# Fitting a minibinder to a flagellar rod protein

The surface this binder covered was long and mostly helical, with a little beta strand at one edge. Glycines and alanines made flat patches among methionines, leucines and isoleucines, with charged residues scattered along the way. It belonged to a flagellar basal body rod protein from Desulfuromonadaceae.

Target sequence: MIKALDVSIMGLKAMETRMSATANNLANVNTDGYKKDRVTLSENQHGGVNATAAKVNTPGATVEDQGTTRELSNVDIAEEITDTIPTRAGYSANLKMLQAQDELTGTLLDIKK

The binder had 68 residues and laid two helices against that surface.

Starting design: DEELKEFLKSHLEATYEMVMTEAKKEFEELKSAPGGLSKKEDEKIEKIMKKMDEIYEEAMKEIEENNQ

Predicted complex (target, then binder):
Amino acid sequence: MIKALDVSIMGLKAMETRMSATANNLANVNTDGYKKDRVTLSENQHGGVNATAAKVNTPGATVEDQGTTRELSNVDIAEEITDTIPTRAGYSANLKMLQAQDELTGTLLDIKK
Amino acid sequence: DEELKEFLKSHLEATYEMVMTEAKKEFEELKSAPGGLSKKEDEKIEKIMKKMDEIYEEAMKEIEENNQ
């Protein structure tokens, strides 16, 4: 198996993890007290991508309603949507590259018989 | 975020270079092996490598254009 295939697969998994965190954040935008997930992407020593997920504990907005205090989620819909655009583009781009790489690898292996 | 976009572009570029370097090395090894490559095999590999270039350019544009 070619090293570049492994690197591409790691990148796809990392970007999928980031997109899943965004989906979870959006699903909980109206959940009082919810703290959003943030996935940080970083390159490892083999050229692959690692995804590290953590809760962001920044306080959400506080609202008062007739003596009752509510803390809203700290999710910002516009921010989450904006962050999704480049991540989805990166995922799509890397998937296309992986498919082409797989075709090339299969052809080379077929010839080596 | 601009930092995320630049990271994704840098990763795609690095992955592309890695793929093409590995592929060119294996292509040259096959050409040098006893018997070499048939014309059909050589043309098939060249077509796929050209397709890789086209896919890379399209993919890079996708990352760049989808920040709006």

All structures and binding outcomes here were computed, not measured. Each mutant was built from and compared with the best design so far, called the parent. Changes always refer to the binder, and target residues are labelled as such.

## 1. K44R

K44, on the binder's second helix, rested against target T107. With K44R, the binder was predicted to bind about as well as the parent. Arginine kept that contact, probably because one long, positive side chain could stand in for another. The change was not kept.

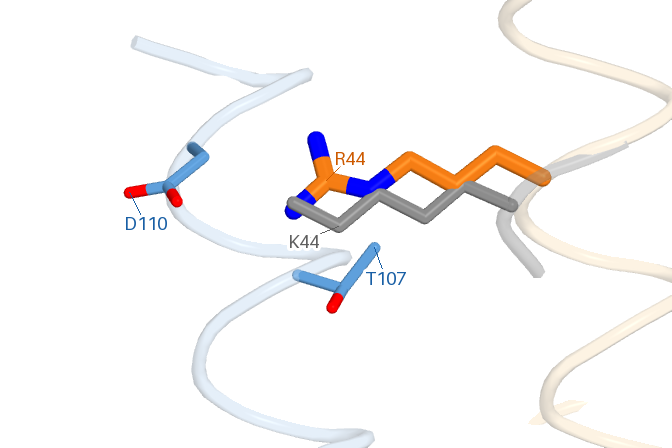
K44R beside target T107 and D110, with the old side chain gray, the new one orange and target residues blue. Here and below, any dashes link polar atoms that lie close in one sampled model; the text goes by what most predictions agree on, which may be fewer bonds.

## 2. A59E and I63M

Farther along that helix, A59 touched target A93, while I63 covered target A89, G90 and A93. Predicted affinity held roughly steady, and the parent stayed. E59 added a salt bridge to target K96, but M63 only grazed the surface, and binder E62 lost its hydrogen bond to target S92. Gains and losses may have cancelled.

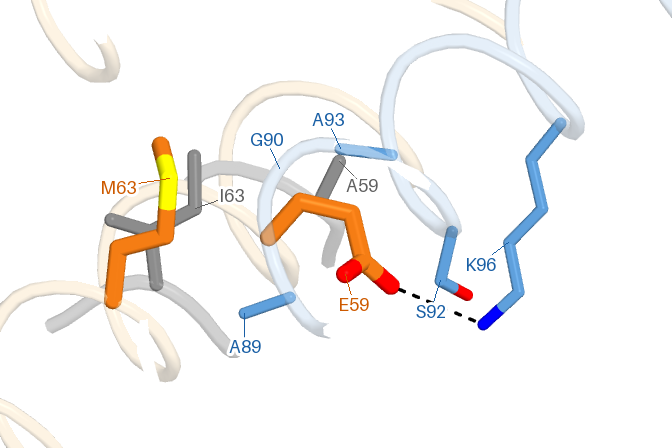
A59E and I63M with target A89, G90, S92, A93 and K96.

## 3. D1E

D1, at the binder's tip, only brushed target P86. Once D1E was made, the modelled grip was about as tight as the parent's. Glutamate made the same glancing contact, suggesting that this end contributed little. D1 remained.

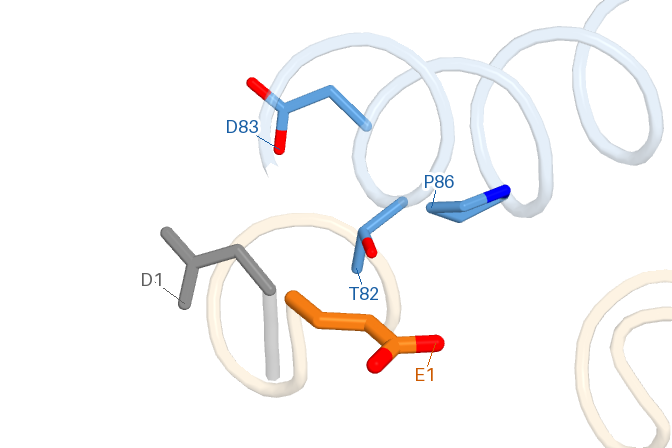
D1E near target T82, D83 and P86.

## 4. F7N

F7, on the first helix, lay across the target's strand residues L41, S42, E43 and V49. Introducing F7N left predicted binding essentially intact. Asparagine reached only target L41, so the ring's broad coverage was apparently dispensable, or was offset by shifts elsewhere. The parent kept F7.

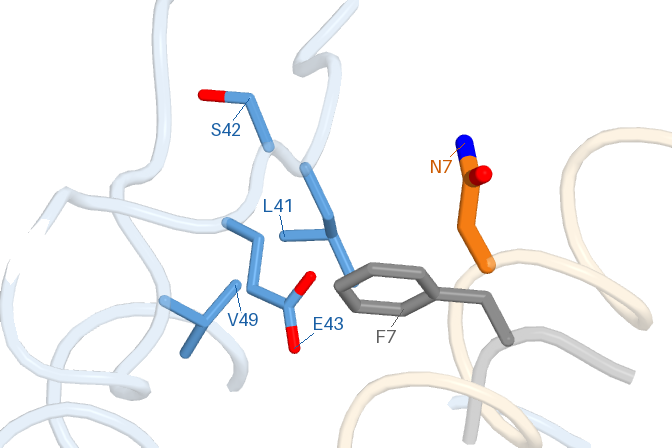
F7N against target L41, S42, E43 and V49.

## 5. E41L

E41, early in the second helix, leaned on target I111. With E41L, the binder was expected to bind worse, and the change was dropped. The mutant could not be placed reliably on the target, leaving no contacts to explain why a plausible hydrophobic pairing fell short.

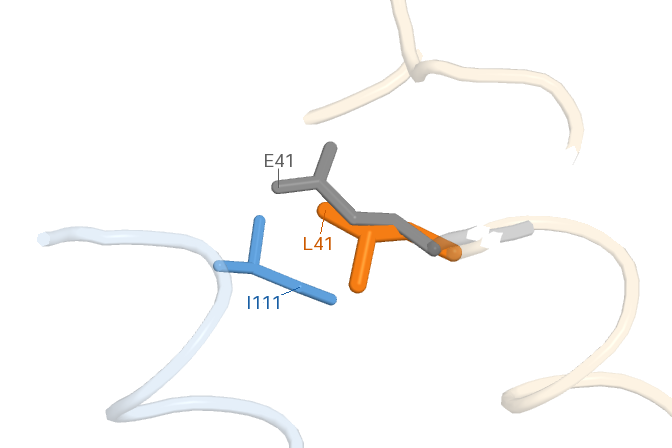
E41L beside target I111.

## 6. N66A

N66, in the tail after the second helix, touched target I85 and A89. Predicted affinity improved, making N66A part of the new parent. Alanine settled against target I85 and P86, a nonpolar patch that probably suited a methyl group better than a polar amide.

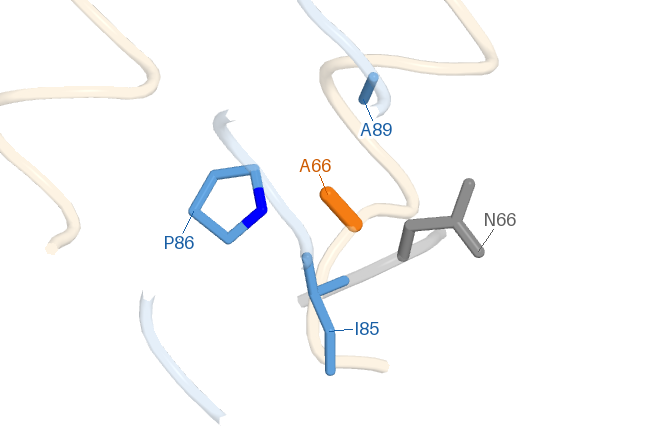
N66A with target I85, P86 and A89.

## 7. A23L

A23, on the first helix, faced target L104. Once A23L was made, the modelled grip loosened, so the parent stood. Leucine still met target L104, but binder I48, M52 and I55 lost contacts with target E103, L104 and A100, respectively. The added bulk may have nudged the second helix out of place.

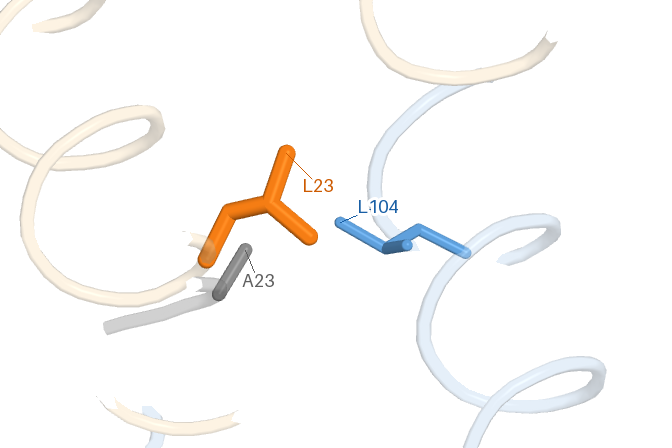
A23L facing target L104.

## 8. E26V and E62D

E26, on the first helix, touched target L108 and formed a salt bridge with target K112. E62, on the second, touched target A89, hydrogen-bonded to target S92 and paired with target K96. Introducing E26V and E62D lowered predicted binding, and neither was kept.

V26 retained the packing but lost its salt bridge, whereas the shorter D62 retained only its salt bridge. Either loss could have mattered.

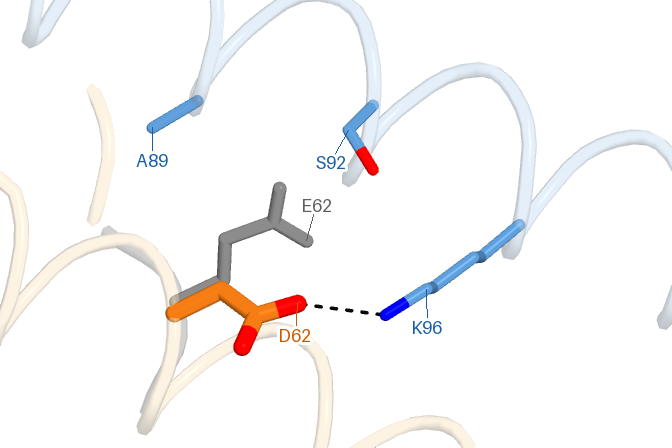
E62D with target A89, S92 and K96.

## 9. H11W

H11, on the first helix, touched target V49 and hydrogen-bonded to target N94. With H11W, the binder was predicted to bind worse, and histidine stayed. Tryptophan spread over target V7, G11, E43, V49 and N94 and hydrogen-bonded to the backbone of target G47. Those extra contacts did not explain the decline, though the larger ring may have fitted awkwardly.

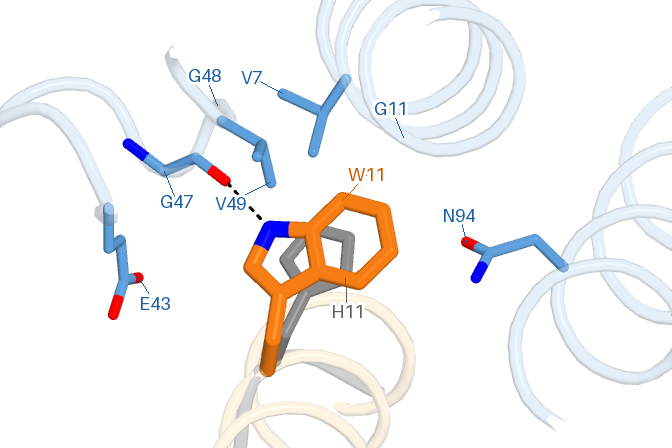
H11W among target V7, G11, E43, G47, V49 and N94.

## 10. A59G

A59 pointed its methyl group from the second helix at target A93. Computed affinity rose with A59G, which joined N66A in the parent. Glycine scarcely reached target A93, while binder L37, K44 and M52 gained contacts with target I111, T107 and M97, respectively. Some first-helix contacts disappeared, including the hydrogen bond from binder H11 to target N94.

Glycine usually destabilizes a helix, but here it may have let the binder settle differently.

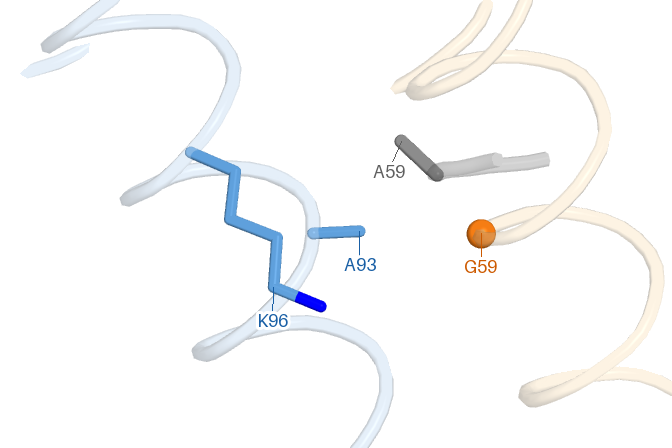
A59G near target A93 and K96.

## 11. A14S and E22Y

On the first helix, A14 had no lasting contact with the target, while E22 touched target M1 and hydrogen-bonded to its backbone. Once A14S and E22Y were made, the predicted grip tightened, and both were carried forward.

S14 only skimmed target E43. Y22 gave up the hydrogen bond but lay against target M1 and L108. An aromatic ring bridging these hydrophobic side chains was a plausible source of the gain, although neither change was tested alone.

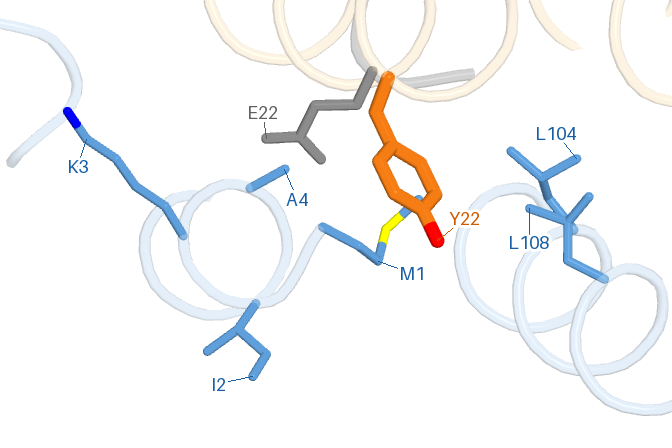
E22Y with target M1, A4, L104 and L108.

## 12. H11N

In this parent, H11 nestled against target V7, G11 and V49. Introducing H11N reduced predicted binding, and the change was discarded. Asparagine hydrogen-bonded to target N94 but lost the packing. Since tryptophan had also fared worse, histidine's intermediate size may have suited this spot.

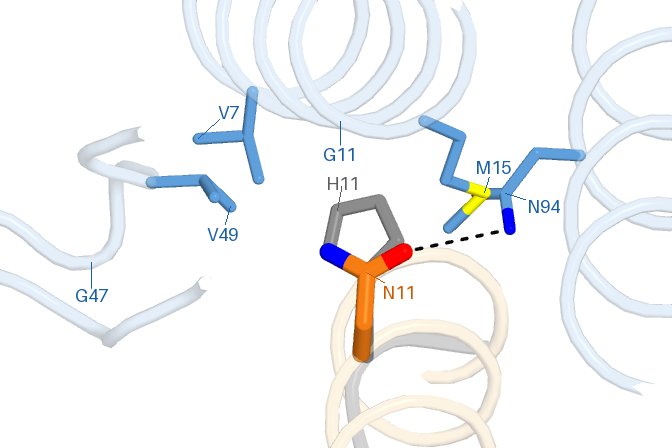
H11N among target V7, G11, V49 and N94.

## 13. M18L and P34Y

M18, on the first helix, covered target A4 and V7, while P34, in the loop between the helices, made no consistent contact. With M18L and P34Y, the binder was expected to bind worse, so the parent was unchanged.

L18 held only target A4. Y34 reached target K112, lying against it and hydrogen-bonding to its backbone. The cost could have come from reduced packing or from losing a loop-stiffening proline.

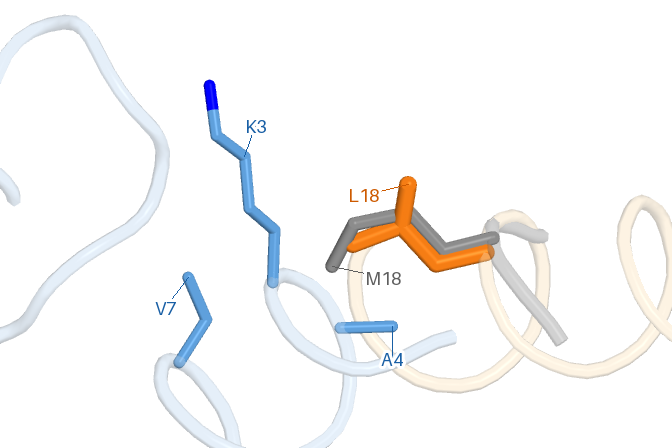
M18L beside target K3, A4 and V7.

## 14. I48V and N67P

I48, on the second helix, contacted target E103, L104 and T107. In the tail, N67 touched target T82 and I85 and hydrogen-bonded to the former's backbone. Predicted affinity fell with I48V and N67P, and both were left behind.

Valine no longer reached target T107, and proline kept its packing but could not donate the hydrogen bond. Either might have been responsible.

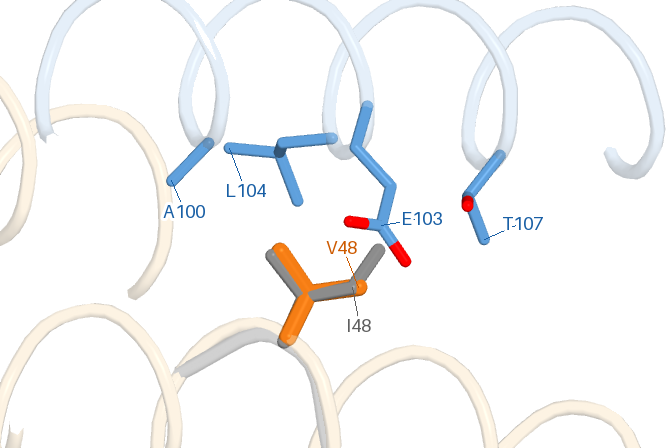
I48V with target A100, E103, L104 and T107.

## 15. L4A

L4, early in the first helix, sat against target R18 and P86. Once L4A was made, the modelled grip was looser, and leucine stayed. Alanine hardly reached target R18, and binder N67 lost contact with target I85. A methyl group was probably too short to fill the space.

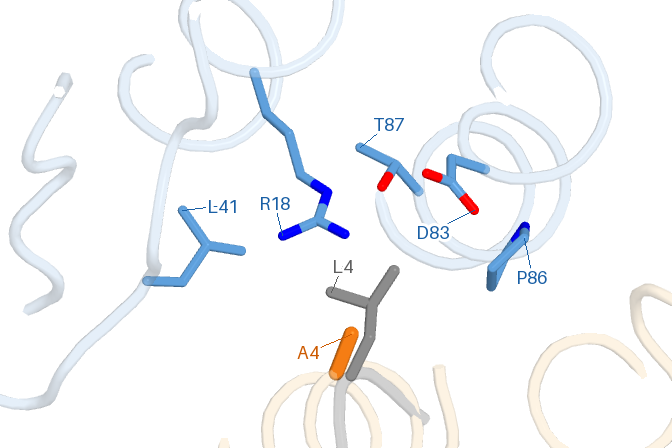
L4A near target R18, L41, D83, P86 and T87.

## 16. I63V

I63, late in the second helix, now lay over target A89 and G90. Introducing I63V left predicted binding about the same, and the change was not adopted. Valine touched only target A89, suggesting that covering the neighbouring glycine mattered little.

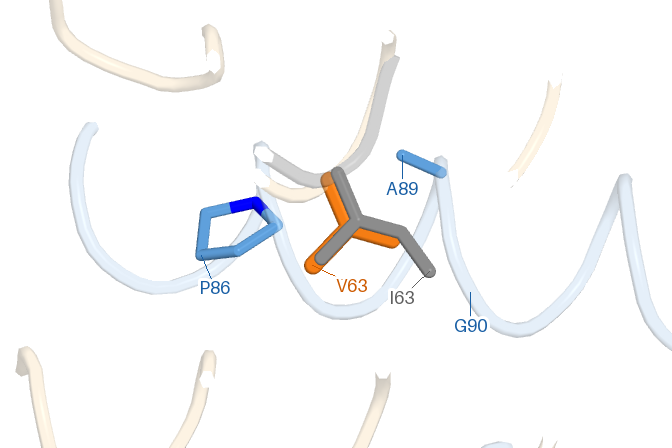
I63V over target P86, A89 and G90.

## 17. M18L

M18, still resting on target A4 and V7, was now changed alone. With M18L, the binder was predicted to bind about equally well, and the parent stood. Leucine again lost target V7, evidently at little cost. That pointed to P34Y, alone or in combination, as the likely problem in mutant 13.

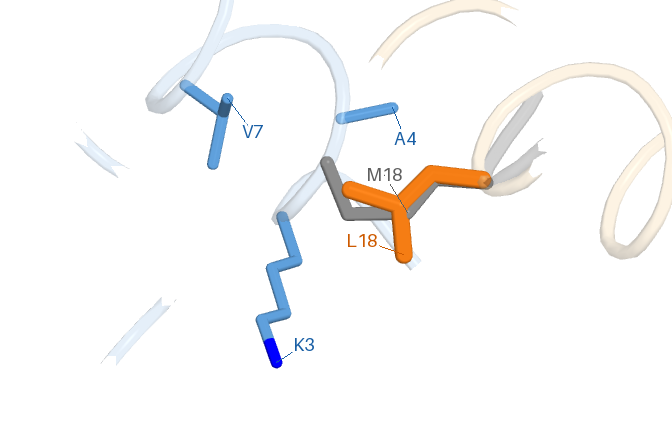
M18L with target K3, A4 and V7.

## What this target wants from a binder

The best design carried A14S, E22Y, A59G and N66A. Its predicted binding was far better than the starting design's, and its interface was modelled with confidence.

Final design: DEELKEFLKSHLESTYEMVMTYAKKEFEELKSAPGGLSKKEDEKIEKIMKKMDEIYEEGMKEIEEANQ

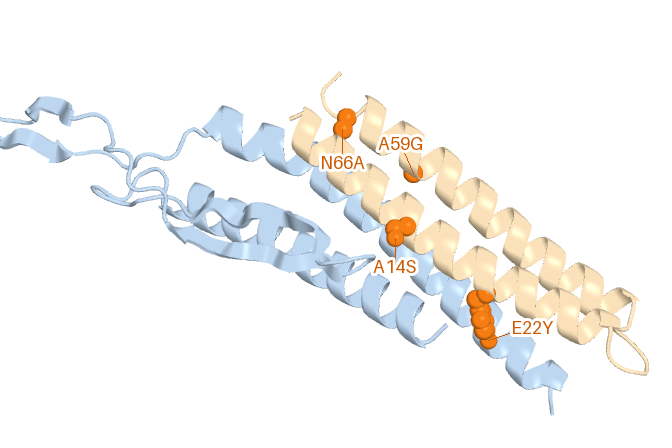
The final complex, with the target pale blue, the binder pale orange and side chains that differ from the start as orange spheres.

The predictions favored a long, largely hydrophobic binder face. L4 and L8 flanked target P86, while Y16, M52 and I55 gathered around target M97, and L30, L37 and I45 around target I111. Binder I48 lay on target L104, and binder E26 and K51 formed salt bridges with target K112 and E103. Most of these were never changed alone, so their individual worth remained uncertain.

Single changes gave the clearest preferences on the binder: leucine's reach at 4, a medium-sized histidine at 11, glutamate over leucine at 41, and small residues at 23, 59 and 66. Serine at 14 and tyrosine at 22 were favored as a pair. Positions 1, 7, 18, 44 and 63 tolerated the replacements tried.

The predictions argued against extra bulk at 11 or 23 and against trimming L4. More tentatively, they discouraged replacing the loop's P34, or disturbing E26 with E62 or I48 with N67. Overall, they favored side chains sized to their site, and extra contacts alone were no promise of better predicted binding.